A binder for this site has to satisfy two kinds of chemistry: hydrophobic side chains that favour burial, and charged groups and exposed backbone that need polar partners once water is displaced. The target is a Bacillota protein containing the N-terminal domain of the septum site-determining protein MinC.

Target sequence: MYILVKNLNSRLIFVMNDEVQFNILLDELKSLLKQSFFKKEDYYPKAFFDFQCRILKEDEILAFFKVLVECQSLLFGGFVEKKTQKEQEIRMIEGSIHGGEVIEINEDTLITGKINPGAIIQLNAKLYVMQGVYGIIESNNSQASISSQVFKDATLRFFKKTIHHFTTFEMSLVYYKDDAIVIEKGDYIHV

The starting design is a 65-residue minibinder with a strand and two helices: MRRRKKRTERIIVDNELILLYQVLIALAREDDDDDDEDGEARRKILRSAIETLRAMLRDSARRAR

Predicted complex (target, then binder):
């Protein structure tokens, strides 16, 4: 069994093996959560997950939450803290950027909302947008990048290059390199 | 016409936490089209996970101060 379930300090903790292939680990989680002990009527216990030394990639996080949603046995309480990843301090803007606003991003920033149509971002650092990019992103800074799960009808203007009406529903990292706008898709946050 | 003031703060994160937030939001958007009771249960679980994540980010902001 690659999963050890503990009740520690009134917390339900799932200790997830960090050496086995992740798909095998998730198959065991799915089987475990289908047992009658976890199928209580009108009650979803909050569970915390300790992935130990395993650092999850985008596709692994996606697959993990699809199991939780499919099984409908638990509420996600969080991950147990890891000491192997480097932390960074960034700025957080809570909310969306509205049409008609022009916002300059000069330090690494996370926006919890979206960049609406008619909004303009003057980008000089790393920007993480949680709810989608629908406006104009402009940059003349080679260190700038923007990532989002959604771009729809967005304008990407880096230096003298422009992509109009950019639309994707797949996680994308956009930056400028070698005289071109680079769009990377996949399961990582690129630097 | 009352303009809502944007809340700005500093947070301490790692790449996995940022990725987690992005994935959860994408999953929640994917489930918006479901109208049945099974869809409601899925949205409840995802919203709870997102609220848990937002609480983690707010706690991180307190640590950064």
């Amino acid at each position: 069994m690659y999963i050890l379930v503990k009740n520690l300090n009134s917390r339900l903790i799932f200790v997830m093996n960090d050496e086995v292939q992740f798909n095998i680990l998730l198959d065991e989680l799915k089987s475990l959560l289908k047992q009658s002990f976890f199928k209580k009527e009108d009650y979803y216990p909050k569970a915390f997950f300790d992935f130990q030394c395993r650092i999850l990639k985008e596709d692994e996080i996606l697959a993990f939450f699809k199991v939780l949603v499919e099984c409908q046995s638990l509420l996600f309480g969080g991950f147990v803290e890891k000491k192997t990843q480097k932390e960074q301090e960034i700025r957080m803007i809570e909310g969306s950027i509205h049409g008609g606003e022009v916002i300059e991003i000069n330090e690494d920033t996370l926006i919890t909302g979206k960049i609406n149509p008619g909004a303009i971002i003057q980008l000089n650092a790393k920007l993480y947008v949680m709810q989608g990019v629908y406006g104009i992103i402009e940059s003349n800074n080679s260190q700038a990048s923007i990532s989002s799960q959604v771009f729809k009808d967005a304008t990407l203007r880096f230096f003298k290059k422009t992509i109009h009406h950019f639309t994707t529903f797949e996680m994308s990292l956009v930056y400028y390199k070698d005289d071109a706008i680079v769009i990377e898709k996949g399961d990582y946050i690129h630097v | 016409m009352r303009r809502r003031k944007k809340r700005t703060e500093r947070i301490i994160v790692d790449n996995e936490l940022i990725l987690l937030y992005q994935v959860l939001i994408a999953l929640a958007r994917e489930d918006d089209d479901d109208d049945d009771e099974d869809g409601e249960a899925r949205r409840k679980i995802l919203r709870s996970a997102i609220e848990t994540l937002r609480a983690m980010l707010r706690d991180s902001a307190r640590r950064a101060r």

All structures and outcomes here are computed predictions, not laboratory measurements. Each variant is made from, and compared with, the best design so far, called the parent. Changes always refer to the binder.

## Variant 1

How would you rate E16R, L19P and V23E for binding?

Very unfavourable: predicted binding falls sharply. In the parent's first helix, Glu16 forms a salt bridge with target Lys82, while Leu19 and Val23 lie against target Ile61. The variant cannot be placed reliably. Charge reversal, a helix-breaking proline and a carboxylate in a hydrophobic patch could each contribute.

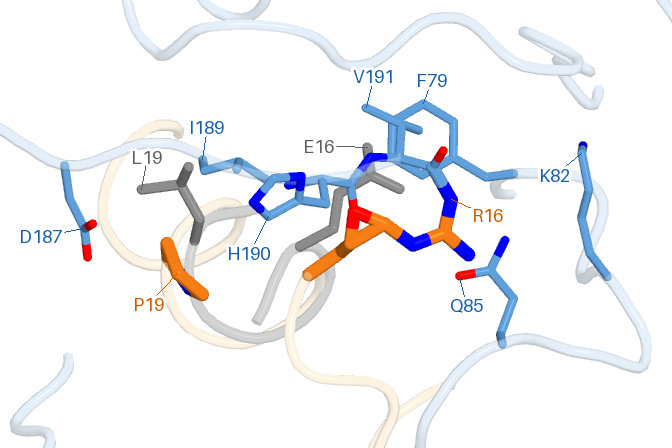
E16R and L19P near target Phe79, Lys82 and Ile189, with old side chains gray, new ones orange and target residues blue. These views use one predicted model apiece and draw its polar contacts as dashes; the text goes by what most predictions agree on, which may be fewer bonds.

## Variant 2

Your budget covers only variants predicted to improve binding. Does Y21H with L24E and A26V qualify?

It doesn't; modelled binding is far weaker. The parent's Tyr21 contacts target Leu110 and Met130, its Leu24 target Phe65, and its Ala26 target Gln149. No dependable complex emerges. A charge beside the target's phenylalanine is a plausible cost, but no change is tested alone.

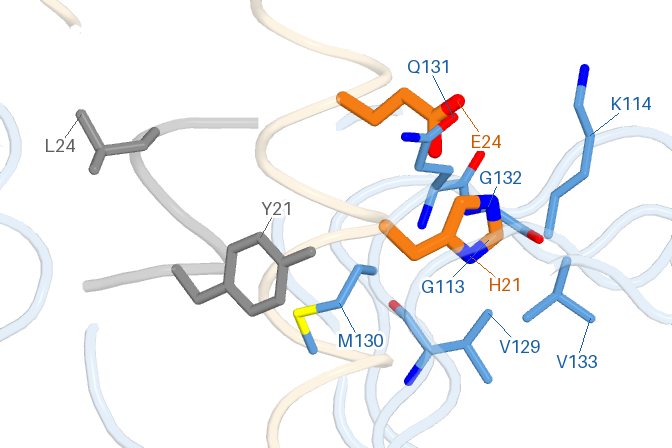
Y21H and L24E overlaid on the parent's pose, near target Val129, Met130 and Gln131.

## Variant 3

Does L27I disrupt association with the target?

Yes, predicted association weakens. Binder Leu27 rests against Leu62 and Lys66 on a target helix. Isoleucine branches closer to the backbone and may fit less well in this parent, though the variant's placement is too uncertain to tell.

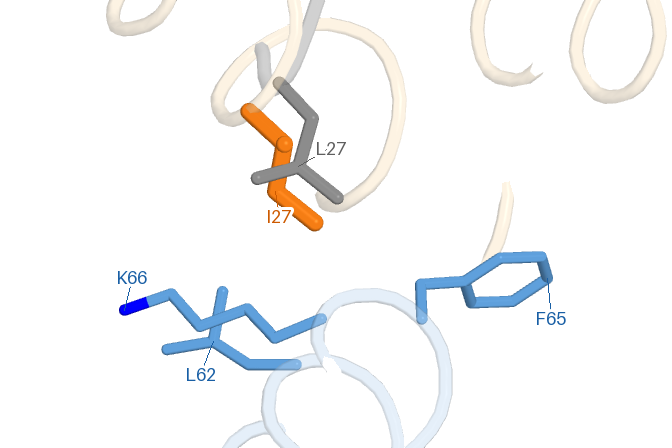
L27I beside target Leu62, Phe65 and Lys66.

## Variant 4

What is your verdict on R10K, I18E and L27I?

Unfavourable: computed binding drops steeply. In the parent, binder Arg10 pairs with target Glu107, and binder Ile18 leans on target Tyr128. The loss exceeds that of L27I alone, perhaps because glutamate suits the aromatic contact poorly, but there is no reliable structure to confirm this.

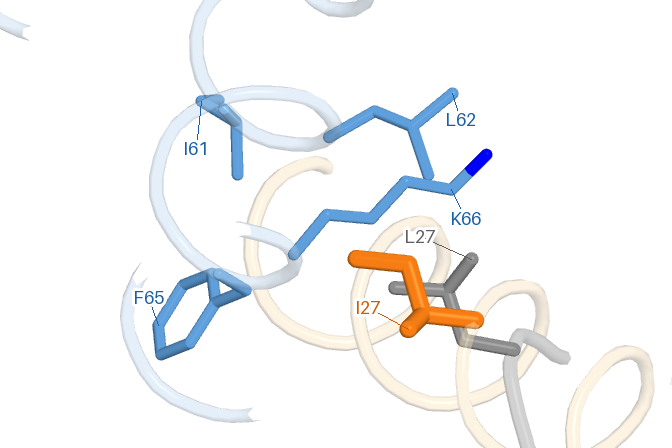
L27I with target Ile61, Leu62, Phe65 and Lys66.

## Variant 5

If only predicted gains earn funding, does V13A qualify?

No, binding is expected to fall a long way. Binder Val13 hydrogen-bonds through its backbone to target Gln88, and its side chain meets target Ile90. Alanine could make the same backbone bond, so the lack of a well-defined complex may reflect lost hydrophobic contact or alanine's weaker preference for strands.

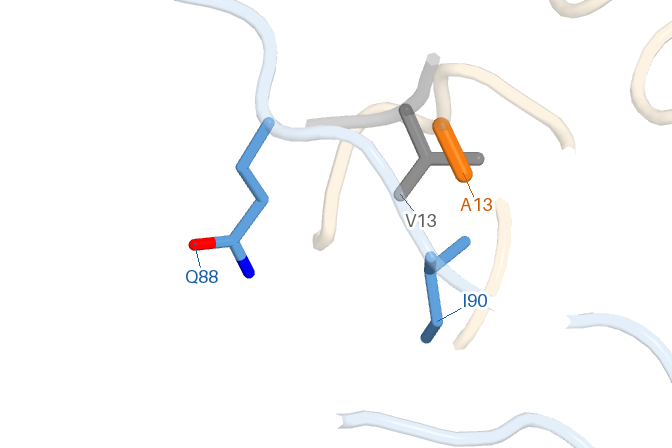
V13A next to target Gln88 and Ile90.

## Variant 6

Do I11Y, Y21F and R42L interfere with association?

Yes, severely, according to the prediction. The parent's Ile11 sits against target Ile90 and Met92, where tyrosine may be too bulky. The binder also loses a hydroxyl at position 21 and a charge beside target Val69. The resulting arrangement is uncertain, and the effects cannot be separated.

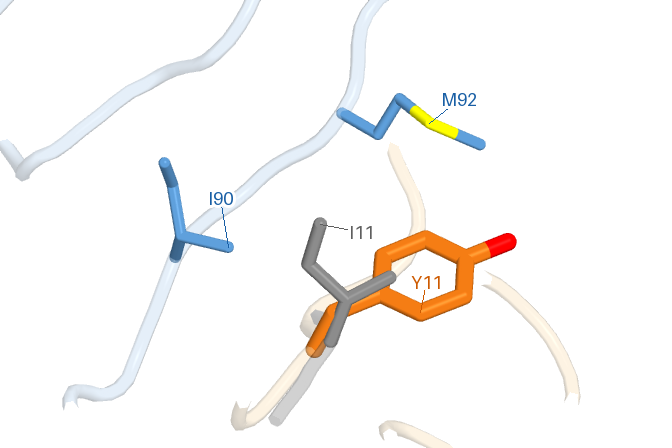
I11Y beside target Ile90 and Met92.

## Variant 7

How do you judge T8E, E16W and R42I?

Unfavourable, with a large predicted loss of binding. Binder Thr8 and Arg42 originally touch target Arg91 and Val69, respectively. Binder Glu16 engages the target's Leu56 backbone and Lys82, polar interactions that tryptophan cannot reproduce. That makes E16W a suspect, although no trustworthy complex is available to inspect.

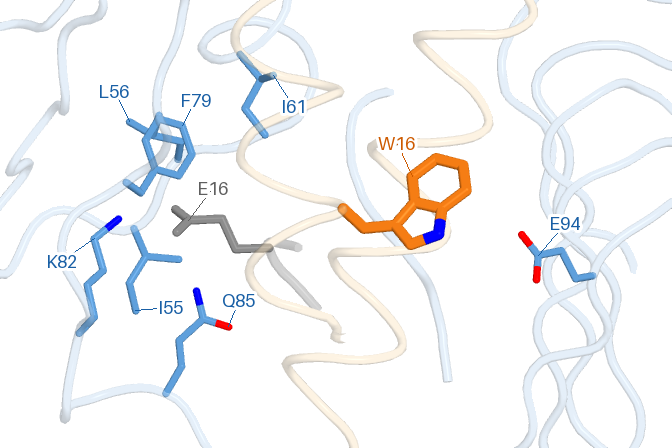
E16W overlaid on the parent's pose, near target Ile55, Leu56 and Lys82.

## Variant 8

Does N15D deserve a share of a budget reserved for improvements?

It does; predicted binding rises. Both asparagine and aspartate hydrogen-bond to target Gln88, so the contacts do not explain the gain. Aspartate may stabilise the start of the binder's first helix, where negative charge is generally favourable. This variant becomes the parent.

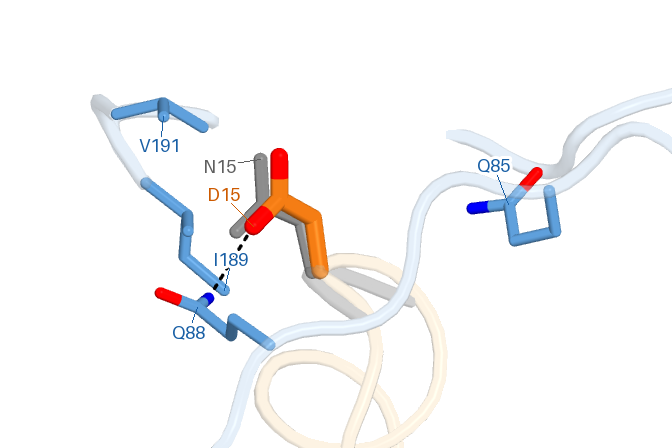
N15D near target Gln85, Gln88 and Ile189.

## Variant 9

Is association disrupted by R7Q, L20Y and L27I?

No, modelled association is about the same. Binder Gln7 loses arginine's backbone hydrogen bond and salt bridge to target Glu94. Binder Tyr20 keeps target Phe65 and Phe79, trading Phe76 for Ile61, and binder Ile27 retains only target Leu62. Elsewhere, binder Arg10 gains a salt bridge to target Glu89, while binder Glu16 loses its polar contacts. Gains may offset losses, and the cost of L27I appears to depend on context. The parent stays.

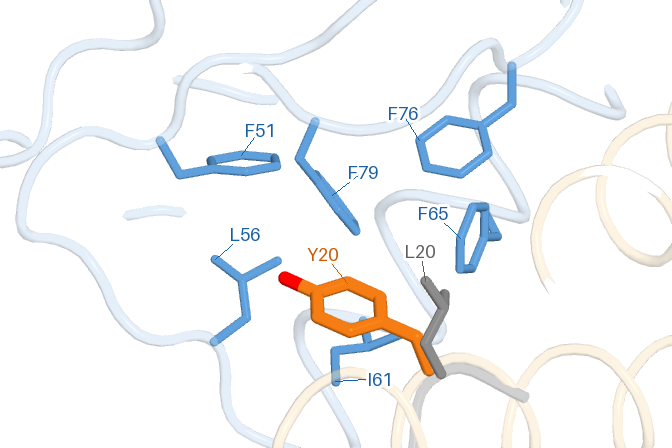
L20Y among target Ile61, Phe65, Phe76 and Phe79.

## Variant 10

What verdict would you give Y21W?

Unfavourable; computed binding goes down. Binder Trp21 keeps tyrosine's contacts with target Leu110 and Met130 and also touches Thr112, but binder Glu16 loses its salt bridge to target Lys82. The larger ring may shift the helix enough to disturb that pairing.

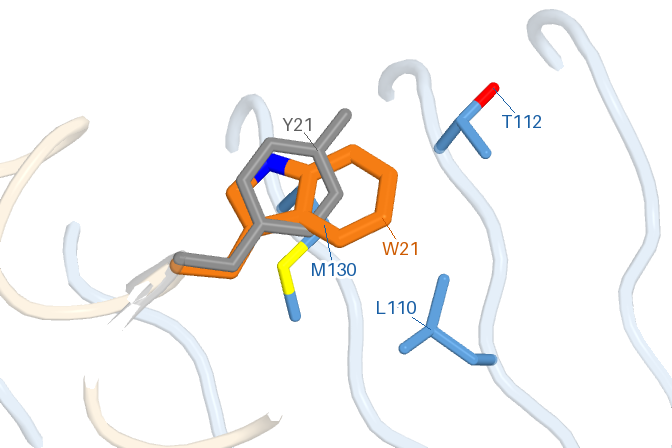
Y21W against target Leu110, Thr112 and Met130.

## Variant 11

You can afford only predicted improvements. Does R54K make the cut?

It doesn't; expected binding is essentially flat. Arg54, in the binder's second helix, only grazes target Gln131, and lysine makes no lasting contact. Exchanging positive residues at the periphery probably matters little.

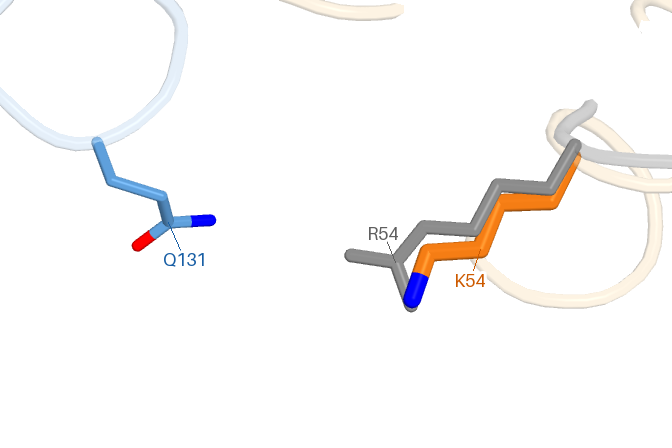
R54K near target Gln131.

## Variant 12

Do K6I, I11F and I25V disrupt the complex?

Yes, predicted association is much weaker. The parent's Lys6 bonds to the target's Ser96 backbone and Glu101, which an isoleucine side chain cannot do. Binder Phe11 may crowd target Ile90 and Met92, and binder Val25 has less reach toward target Gln131. Without a credible docked structure, these remain possibilities.

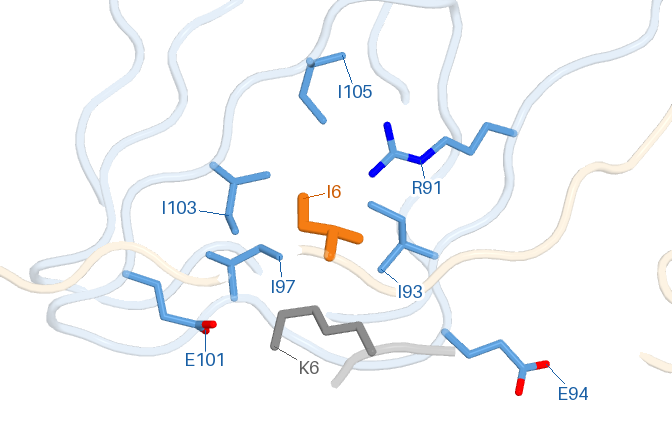
K6I overlaid on the parent's pose, near target Ile93, Ile97 and Glu101.

## Variant 13

How would you assess R7E, I11L and I18M?

Strongly unfavourable for modelled binding. R7E turns attraction to target Glu94 into potential repulsion, I11L removes strand-favouring beta branching beside target Ile90, and I18M puts a more flexible chain by target Tyr128. Any of these could explain why the variant has no settled position.

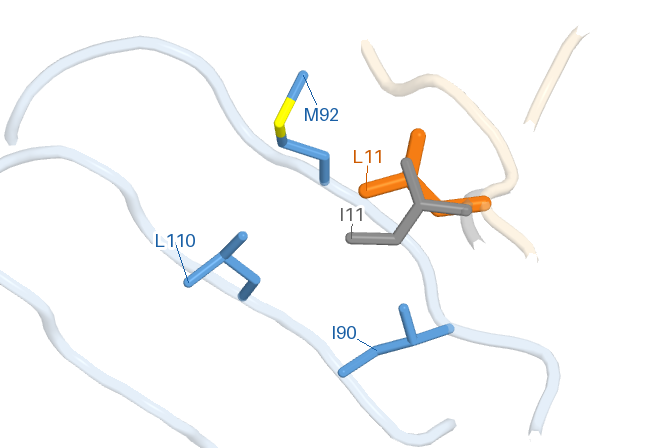
I11L with target Ile90, Met92 and Leu110.

## Variant 14

With funds for improvements only, would you order T8D, I11V and Q22F together?

Yes, predicted binding goes up. Binder Asp8 forms a salt bridge with target Arg91, which threonine only brushes. Binder Val11 preserves the strand pairing and the contacts with target Ile90 and Met92. Binder Phe22 gives up glutamine's hydrogen bond to target Ser147 but extends beyond Met130 and Met171 to target residues including Tyr128, Gln149 and Tyr188. Charge pairing and aromatic burial both plausibly help, though neither is isolated. All three changes carry forward.

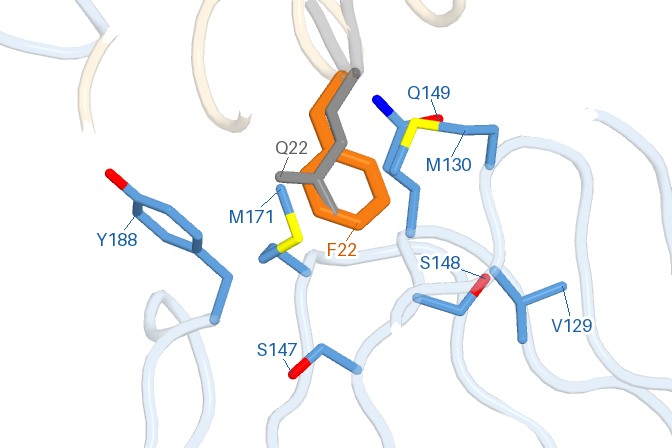
Q22F among target Met130, Ser147, Gln149, Met171 and Tyr188.

## Variant 15

Does combining D14T, L19A and A64L disrupt association?

No, association is predicted to improve. In the binder's loop, Thr14 adds a hydrogen bond to target Gln85 and a contact with Glu87. Binder Ala19 keeps target Tyr188 but gives up Lys57, Glu58 and Ile61, while binder Leu64 rests on target Glu89, which alanine hardly reaches. The new contacts may outweigh those lost, or a smaller residue 19 may let the helix settle. This variant becomes the parent.

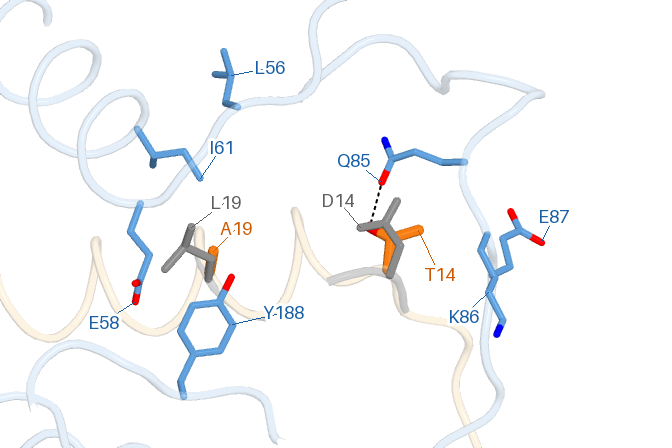
L19A and D14T near target Glu58, Ile61, Gln85, Glu87 and Tyr188.

## Variant 16

What is your verdict on S48N?

Neutral; computed binding hardly moves. Binder Ser48 only skims target Leu75, whereas asparagine lies against it and hydrogen-bonds to the target's Phe76 backbone. Binder Ala49 meanwhile loses contact with target Phe65, possibly cancelling the benefit. The change is not kept.

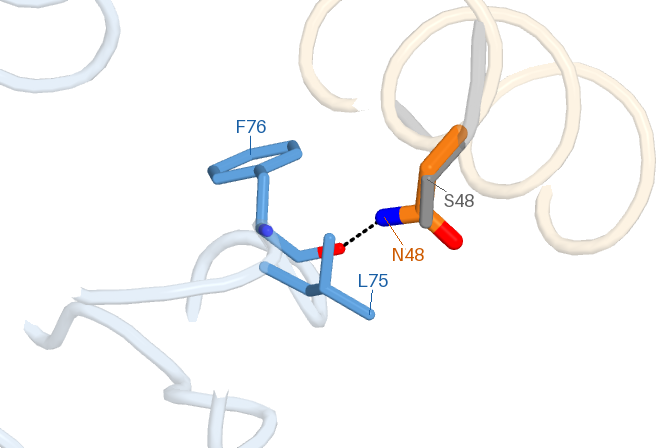
S48N beside target Leu75 and Phe76.

## What the target wants

The best design is variant 15, which carries T8D, I11V, D14T, N15D, L19A, Q22F and A64L. Its interface is modelled with confidence, and it is predicted to bind far better than the start.

Final sequence: MRRRKKRDERVIVTDELIALYFVLIALAREDDDDDDEDGEARRKILRSAIETLRAMLRDSARRLR

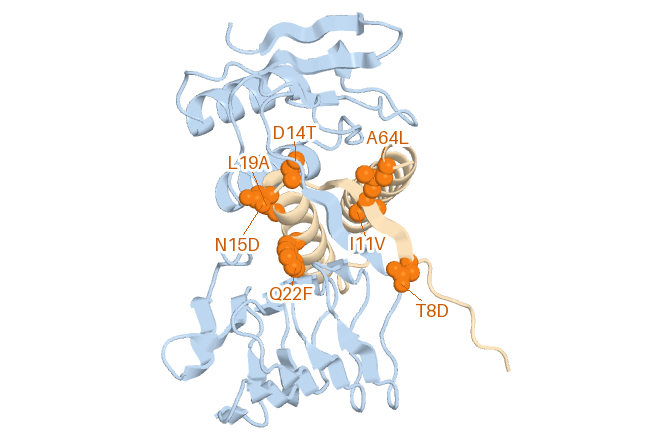
The final complex, with the target pale blue, the binder pale orange and side chains that differ from the start as orange spheres.

The predictions favour a binder strand whose backbone pairs with target Gln88, Ile90 and Met92, with beta-branched hydrophobic residues at binder positions 11 and 13. Complementary charges lie alongside: binder Lys6, Asp8 and Arg10 meet target Glu101, Arg91 and Glu107, respectively.

Entering the first helix, they favour polar Thr14 and acidic Asp15 and Glu16, with N15D the only gain shown by a single change. A largely hydrophobic face follows. Binder Leu20, Val23, Leu24 and Leu27 cover the patch around target Ile61 and Phe65, while binder Ile18, Tyr21 and Phe22 cover the region around target Tyr128 and Met130. Alanine suffices at position 19. The second helix adds hydrophobic contacts with target Val69 through binder Ile45 and Leu46, which remain untested.

The predictions argue against alanine at binder position 13, tryptophan at 21 and, in the starting context, isoleucine at 27. More tentatively, because the evidence comes from combined changes, they discourage aromatics or leucine at 11, replacing Glu16, proline within the first helix, and acidic residues on its hydrophobic face.